Scientist: The target is a lipocalin-like domain-containing protein from Bacteroidota: MKFNTLKITAVALLSTLVTSCAQRLTGTWTVQRYETVTPGQQGVSLQNIGTMKFKNYGTGEKDLDYTVLGLTRAEHAPFKWTWNDGKYVSITGDDSVFSKTWIIIENKRNHQKWKSTDGTNHIQILELRK

The starting nanobody, numbered sequentially like the target, is: QVQLVESGGGSVQAGGSLRLSCAASGSSNSFQLTAWFRQAPGKGREGVAVIFPFPLYRDAVKGRFTISQDNAKNTLYLQMNSLKPEDTAMYYCAALQPTQFNSKHISPDDLDYWGQGTQVTVSS

This is the structural model for those sequences.
């Protein structure tokens, strides 16, 4: 057995494992819930408003459609994302409330829960489900 | 007992600006879903702007109107720029009582409180 061959195999396995963990986010997710809440008060949320597709190499596409009080918004746009050590997801793209850095609260194979703030006393919560 | 009181309406020539205010009283909680509606004579009431989930606008006012909220003062604003004669209407603010609300579609029928309205008249 050659040390070089074993080292190459171990490095490949480790790279695959890291890629698998980072690729947990890859795929098409339903935006199950988007909520705004002021601490100490009840929140208001939208549910099942569309999808966010996270592609390999830090790109993605969102396809969101919702109506509030007769006012319709459609967000069909590309975005870029970075996975920061399982603690943060940074989304950049169009001028949208989704285009910001999110704190990861829950990171499961079929469920993501993230939170963010907007520099005020409001908290945003984003839940994604496969 | 919650009351919503609009102010800032008036008459202006086309191209002018107005800023509407809606003060809320009688509640210890900030409202988290607030909106502006308008109703022209002989027409139905229509949504103009809403603050949740983030500012949304009727297509006819996008780029001209800006909704904002001062939670410390329980006050909702509508900055109306580049006004047109078709913006002539009675403008109302409305709010949902601060209770948990989860919905895919939020209807005007879900709103608990309405102001008395403030008239905006835009002349040619």
């Amino acid at each position: 057995m050659k040390f070089n061959t074993l080292k190459i195999t171990a490095v490949a396995l480790l790279s695959t494992l890291v890629t698998s963990c980072a690729q947990r986010l890859t795929g098409t997710w339903t935006v199950q819930r988007y909520e705004t809440v002021t601490p100490g008060q009840q929140g208001v949320s939208l549910q099942n408003i569309g999808t966010m597709k996270f592609k390999n190499y830090g790109t993605g596409e969102k396809d969101l459609d919702y109506t509030v009080l007769g006012l319709t918004r459609a967000e069909h746009a590309p975005f870029k994302w970075t996975w920061n050590d399982g603690k943060y997801v940074s989304i950049t793209g169009d001028d949208s409330v989704f285009s910001k850095t999110w704190i990861i609260i829950e990171n499961k194979r079929n469920h993501q829960k993230w939170k963010s703030t907007d520099g005020t006393n409001h908290i945003q919560i984003l839940e994604l489900r496969k | 007992q919650v009351q919503l009181v609009e102010s800032g309406g008036g008459s202006v020539q086309a191209g002018g600006s107005l800023r509407l205010s809606c003060a809320a009283s009688g509640s210890s909680n900030s409202f988290q879903l607030t909106a502006w509606f308008r109703q022209a004579p002989g027409k139905g009431r229509e949504g103009v702007a809403v603050i949740f989930p983030f500012p949304l606008y009727r297509d006819a006012v996008k780029g001209r109107f800006t909704i904002s909220q001062d939670n410390a003062k329980n006050t909702l604003y509508l900055q109306m720029n580049s006004l047109k004669p078709e913006d002539t209407a009675m403008y109302y603010c409305a709010a949902l009582q601060p209770t948990q609300f989860n919905s895919k579609h939020i209807s005007p029928d879900d709103l608990d409180y309405w102001g008395q309205g403030t008239q905006v008249t835009v002349s040619s």

All structures and binding effects here are computed predictions, not measurements.

What does Q32R/V50Y do to the binder?

Colleague: It is predicted to diminish binding. In CDR1, Arg32 keeps glutamine's hydrogen bond to the target's Gln42 backbone and also reaches Gln41. In CDR2, Tyr50 loses valine's contact with target Leu71, and nearby binder Phe52 leaves target Leu46. Tyrosine may be too bulky here, though neither mutation is tested alone. The starting design stays.

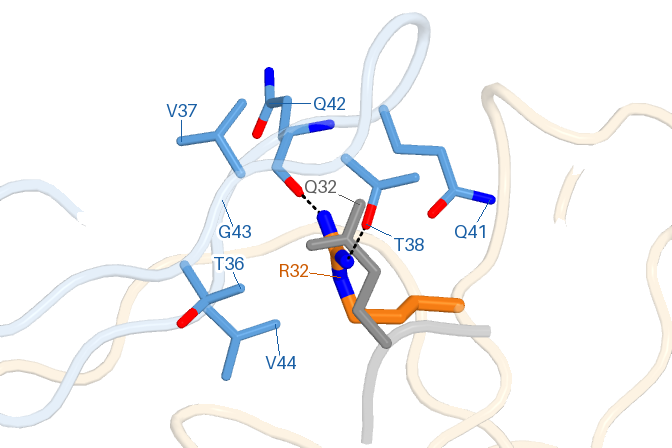
Q32R near target Gln41, Gln42 and Val44, with the old side chain gray, the new one orange and target residues blue. Dashes in these pictures mark polar contacts in a single prediction; a bond that most other predictions lack is treated as absent in the text.

Scientist: What about Q100S/F101T, in CDR3?

Colleague: Predicted binding is about the same. Binder Gln100 rests against target Gln42, while Phe101 only grazes the target from Gly43 to Ser45. Neither smaller replacement holds a steady contact, suggesting that the original side chains contribute little in this setting.

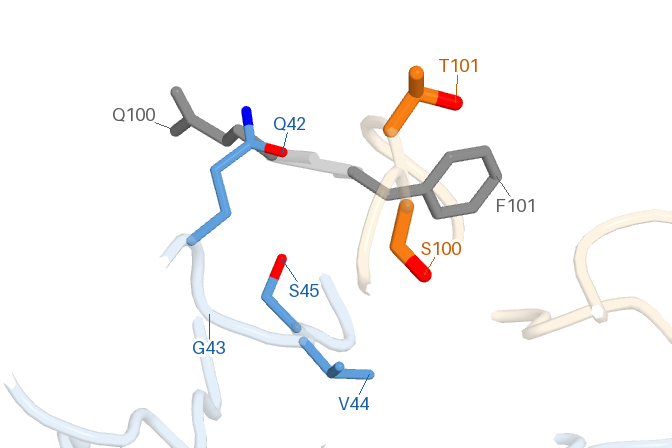
Q100S/F101T beside target Gln42 through Ser45.

Scientist: And Q32T/T99N?

Colleague: Predicted affinity hardly moves. Binder Thr32 still meets target Val44 but loses the hydrogen bond to Gln42, so that bond looks dispensable. In CDR3, Asn99 stays at the fringe of the interface, like the threonine it replaces.

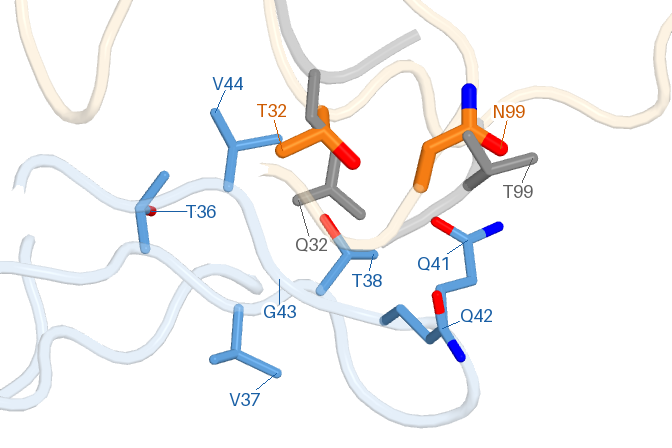
Q32T/T99N with target Gln42, Gly43 and Val44.

Scientist: How does F101L/K104R fare?

Colleague: It performs about equally in silico. Binder Leu101 turns a glancing contact into backbone hydrogen bonds with target Gly43 and Ser45, and leans on Val44. Binder Ser103 also pairs with the backbone of target Gln47, while Arg104, like lysine, remains peripheral. The added contacts bring no clear benefit.

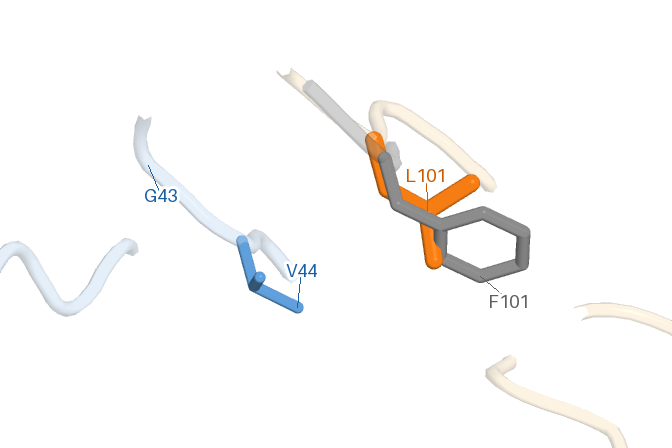
F101L beside target Gly43 and Val44.

Scientist: What happens with L56I/R58S, in CDR2?

Colleague: Predicted binding is essentially unchanged. Binder Ile56 meets target Val68, Leu71 and Arg73 just as leucine does, as might be expected of a similar hydrophobic side chain. Binder position 58 only brushes target Leu71 with either residue.

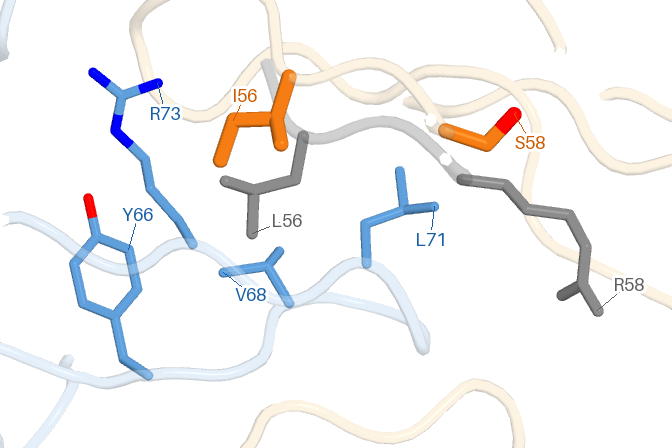
L56I/R58S with target Val68, Leu71 and Arg73.

Scientist: And S30N/F54Y?

Colleague: There is little change in predicted affinity. In CDR2, Phe54 lies against target Tyr66, Arg73 and Val97, and tyrosine retains only Val97. Binder Lys62 also comes near the like-charged target Arg73, with no evident net cost. CDR1 position 30 still just skims target Gln41.

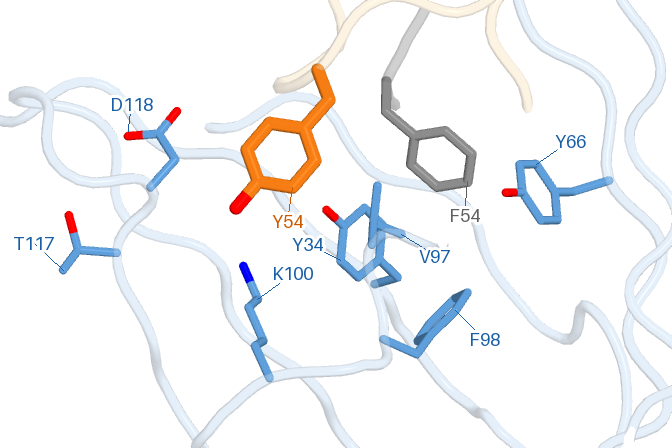
F54Y among target Tyr34, Tyr66 and Val97.

Scientist: What does F54H/P108Y give?

Colleague: Much the same predicted binding. Binder His54 also keeps only target Val97, and in CDR3, Tyr108 loosens proline's contact with target Leu69. The contacts don't explain why these losses are tolerated.

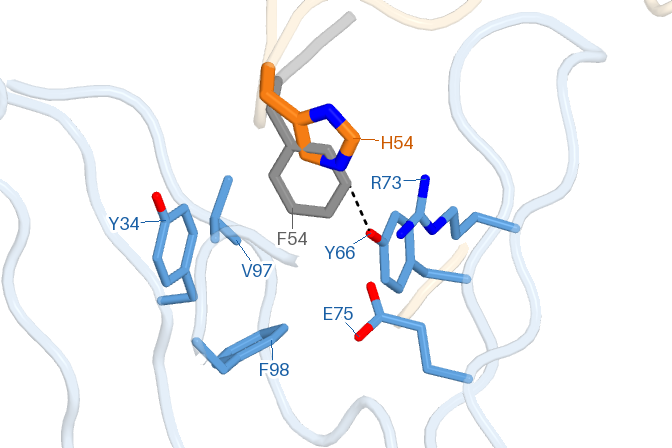
F54H near target Tyr66, Arg73 and Val97.

Scientist: How about Q100E/H105T?

Colleague: Predicted affinity stays roughly level. Binder Glu100 trades contact with target Gln42 for a salt bridge to Arg33, and binder Thr105 sits more firmly on target Thr67 than histidine does. Binder Gln32 meanwhile loses its hydrogen bond. Pairing opposite charges is not enough to advance this design.

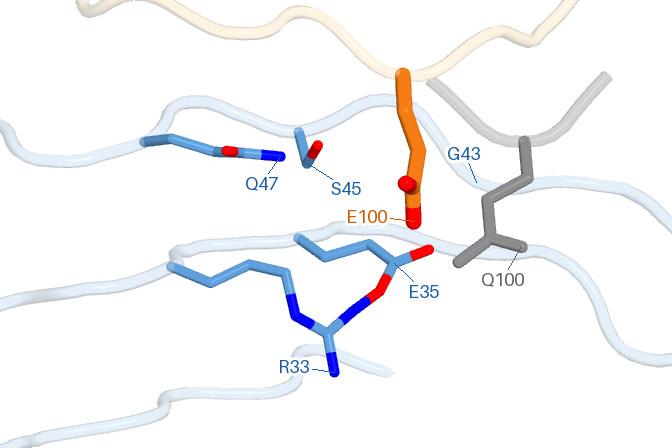
Q100E near target Arg33, Ser45 and Gln47, with the old binder laid onto the new pose.

Scientist: And F54L/P108L?

Colleague: It roughly ties in silico. Binder Leu54 touches target Ser96 and Val97, giving up Tyr66 and Arg73, while binder Leu108 has only a faint contact with target Leu69. An aromatic ring at binder position 54 appears optional here.

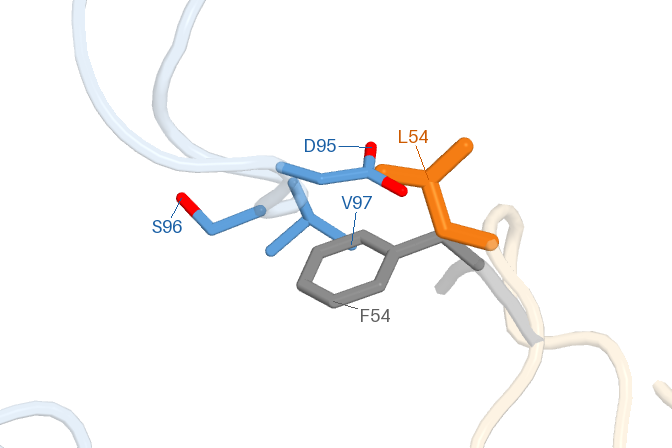
F54L near target Asp95, Ser96 and Val97, with the old binder laid onto the new pose.

Scientist: What comes of Y57D/S103R?

Colleague: Predicted affinity falls. Before and after, binder position 57 only grazes target Leu71, and position 103 skirts target Ser45 through Gln47. Both mutations introduce charge, but the contacts don't account for the decline.

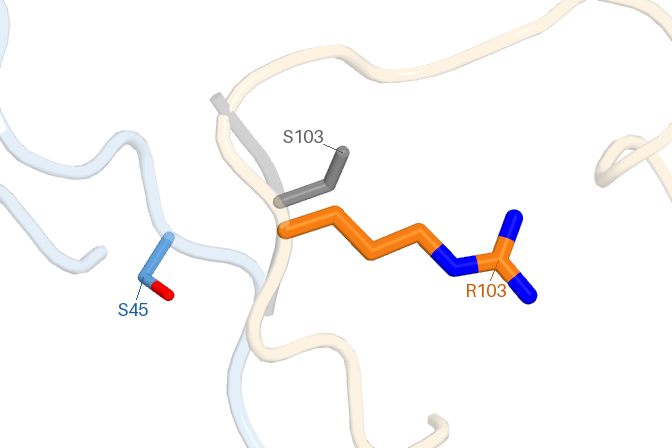
S103R beside target Ser45.

Scientist: And P53Q/L111F?

Colleague: It underperforms in silico. Originally, CDR2 Pro53 sits against target Tyr34 and CDR3 Leu111 against target Leu69. The variant cannot be placed reliably, so its contacts are unknown. Losing proline's rigidity or crowding target Leu69 could be responsible.

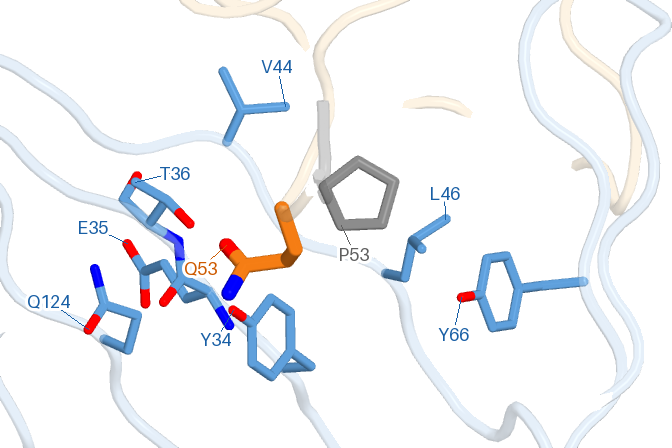
P53Q near target Tyr34 and Thr36, with the variant laid onto the earlier design's pose.

Scientist: What about Q32S/F54I?

Colleague: Predicted binding is about unchanged. Binder Ser32 keeps target Val44 without the hydrogen bond to Gln42, and binder Ile54 holds only target Val97, echoing earlier rounds. With nothing carried forward, the starting sequence is still the best design so far.

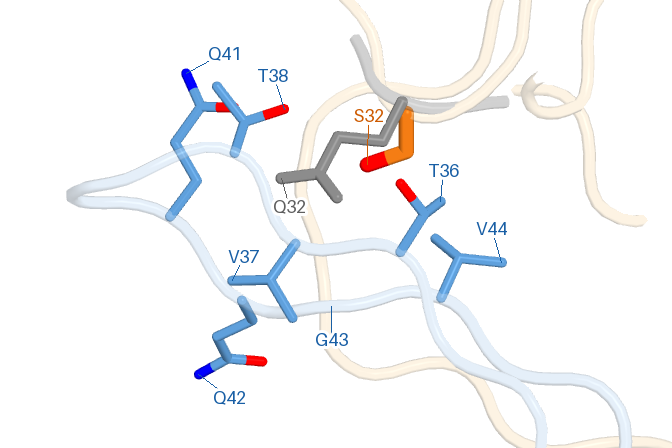
Q32S near target Gln42 and Val44.

Scientist: How does T99L/K104P do?

Colleague: It is predicted to boost binding and becomes the best design so far. Where binder Lys104 hardly reaches the target, Pro104 nestles against target Ile49 and forms a backbone hydrogen bond with Thr67. Proline may hold CDR3 in a shape suited to that strand. Binder Leu99 remains marginal, but its share cannot be separated. CDR2 adjusts too: Pro53 gains a backbone hydrogen bond to target Thr36, and Phe52 exchanges target Leu46 for His122.

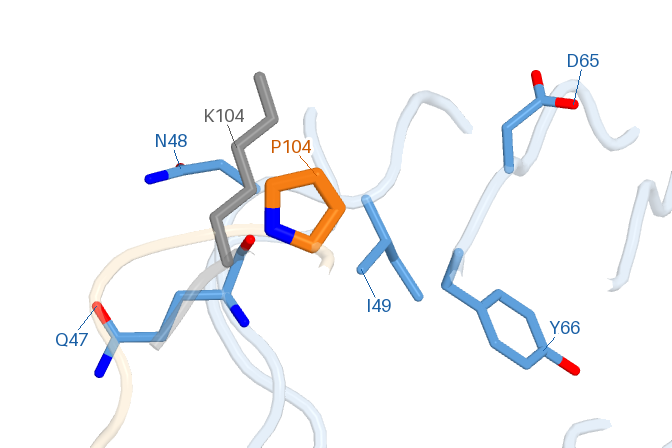
K104P with target Gln47, Ile49 and Tyr66.

Scientist: On that background, what does L96I/H105I do?

Colleague: Predicted affinity rises, and both CDR3 mutations are kept. Binder Ile96 grazes target Val44 as leucine does. Binder His105 already contacts target Thr67 in this background, and Ile105 does likewise, while binder Pro53 gains target Val44. Beta-branched isoleucine may favor an extended backbone beside the target strand, but the contacts alone explain little.

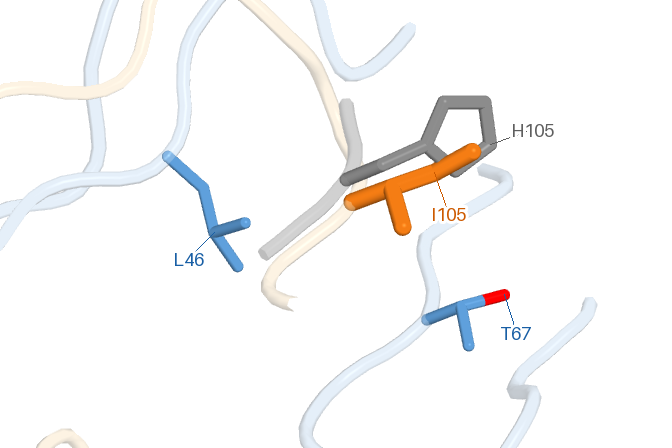
H105I beside target Leu46 and Thr67.

Scientist: And L56F/S103G?

Colleague: Predicted binding is reduced, so the pair is dropped. Binder Leu56 now touches target Tyr66 as well as Val68, Leu71 and Arg73, and phenylalanine loses Tyr66. Binder Gly103 preserves serine's backbone bond to target Gln47, but binder Gln32 loses hydrogen bonds to target Thr38 and Gln41. A poorly fitting ring or a floppier CDR3 could be the cause.

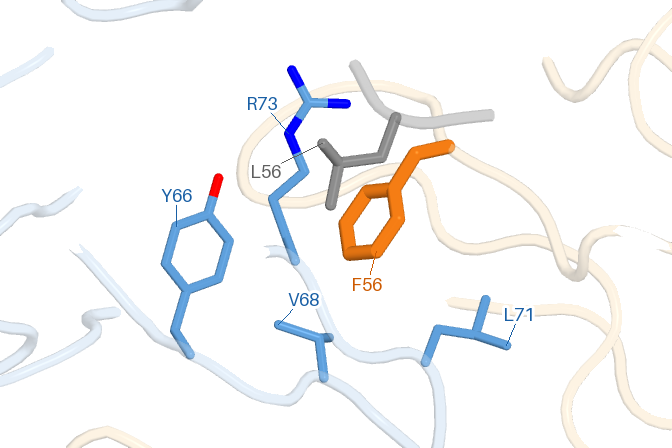
L56F among target Tyr66, Val68, Leu71 and Arg73.

Scientist: What about Q100D/F101S?

Colleague: It outperforms the best design so far in silico and is kept. In this background, binder Gln100 hydrogen-bonds to target Glu35 and Ser45. Aspartate keeps Ser45, gives up Glu35, and adds a hydrogen bond to Gln47 and a salt bridge to Arg33. Binder Ser101 retains the backbone bonds to target Ser45 and Gln47 but leaves Val44, which binder Ile96 and Leu99 now contact. Since Glu100 also reaches target Arg33 without a gain, the benefit may depend on aspartate's shorter reach, on Ser101 or on the altered loop.

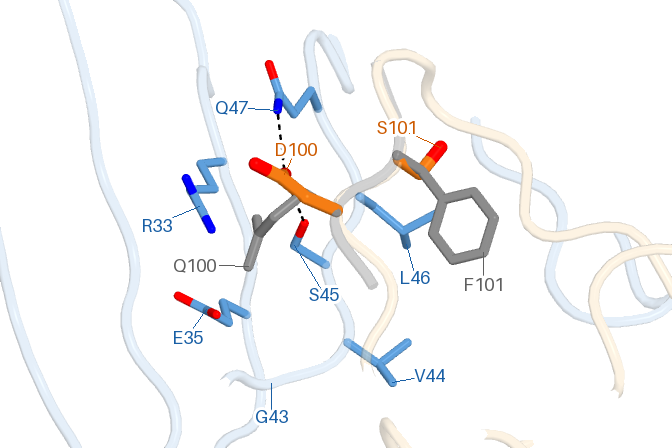
Q100D/F101S with target Arg33, Val44, Ser45 and Gln47.

Scientist: Which design is best overall?

Colleague: The one carrying L96I/T99L/Q100D/F101S/K104P/H105I, all in CDR3. Its predicted binding is far better than the starting design's, and its interface is modeled with confidence: QVQLVESGGGSVQAGGSLRLSCAASGSSNSFQLTAWFRQAPGKGREGVAVIFPFPLYRDAVKGRFTISQDNAKNTLYLQMNSLKPEDTAMYYCAAIQPLDSNSPIISPDDLDYWGQGTQVTVSS

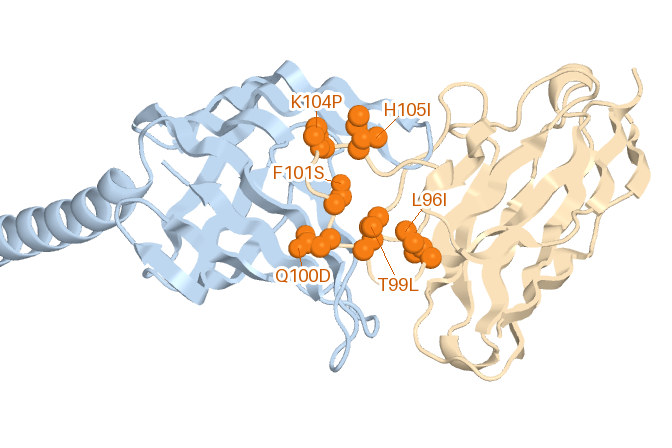
The final complex, with the target pale blue, the binder pale orange and side chains that differ from the start as orange spheres.

Scientist: So what does this target want from a binder?

Colleague: The predictions favor a CDR3 that pairs its backbone with two target stretches, Gly43 to Gln47 and Thr67 to Leu69. That loop does best with proline at 104, aliphatic residues at 96, 99 and 105, and a short acid at 100 facing target Arg33, followed by serine. These mutations arrive in pairs, so none earns sole credit.

They also favor hydrophobic cover: binder Phe37, Val50, Ile106, Pro108 and Leu111 around target Leu69, binder Phe52 and Pro53 over target Val44, and leucine or isoleucine at binder 56 against target Val68 and Leu71. Binder position 54 accepts varied side chains in the starting background, all touching target Val97.

The predictions disfavor the pairs that put aromatic bulk at binder 50, 56 or 111, though their partners, Arg32, Gly103 and Gln53, may share the blame. Adding charge at 57 and 103 together is likewise best avoided.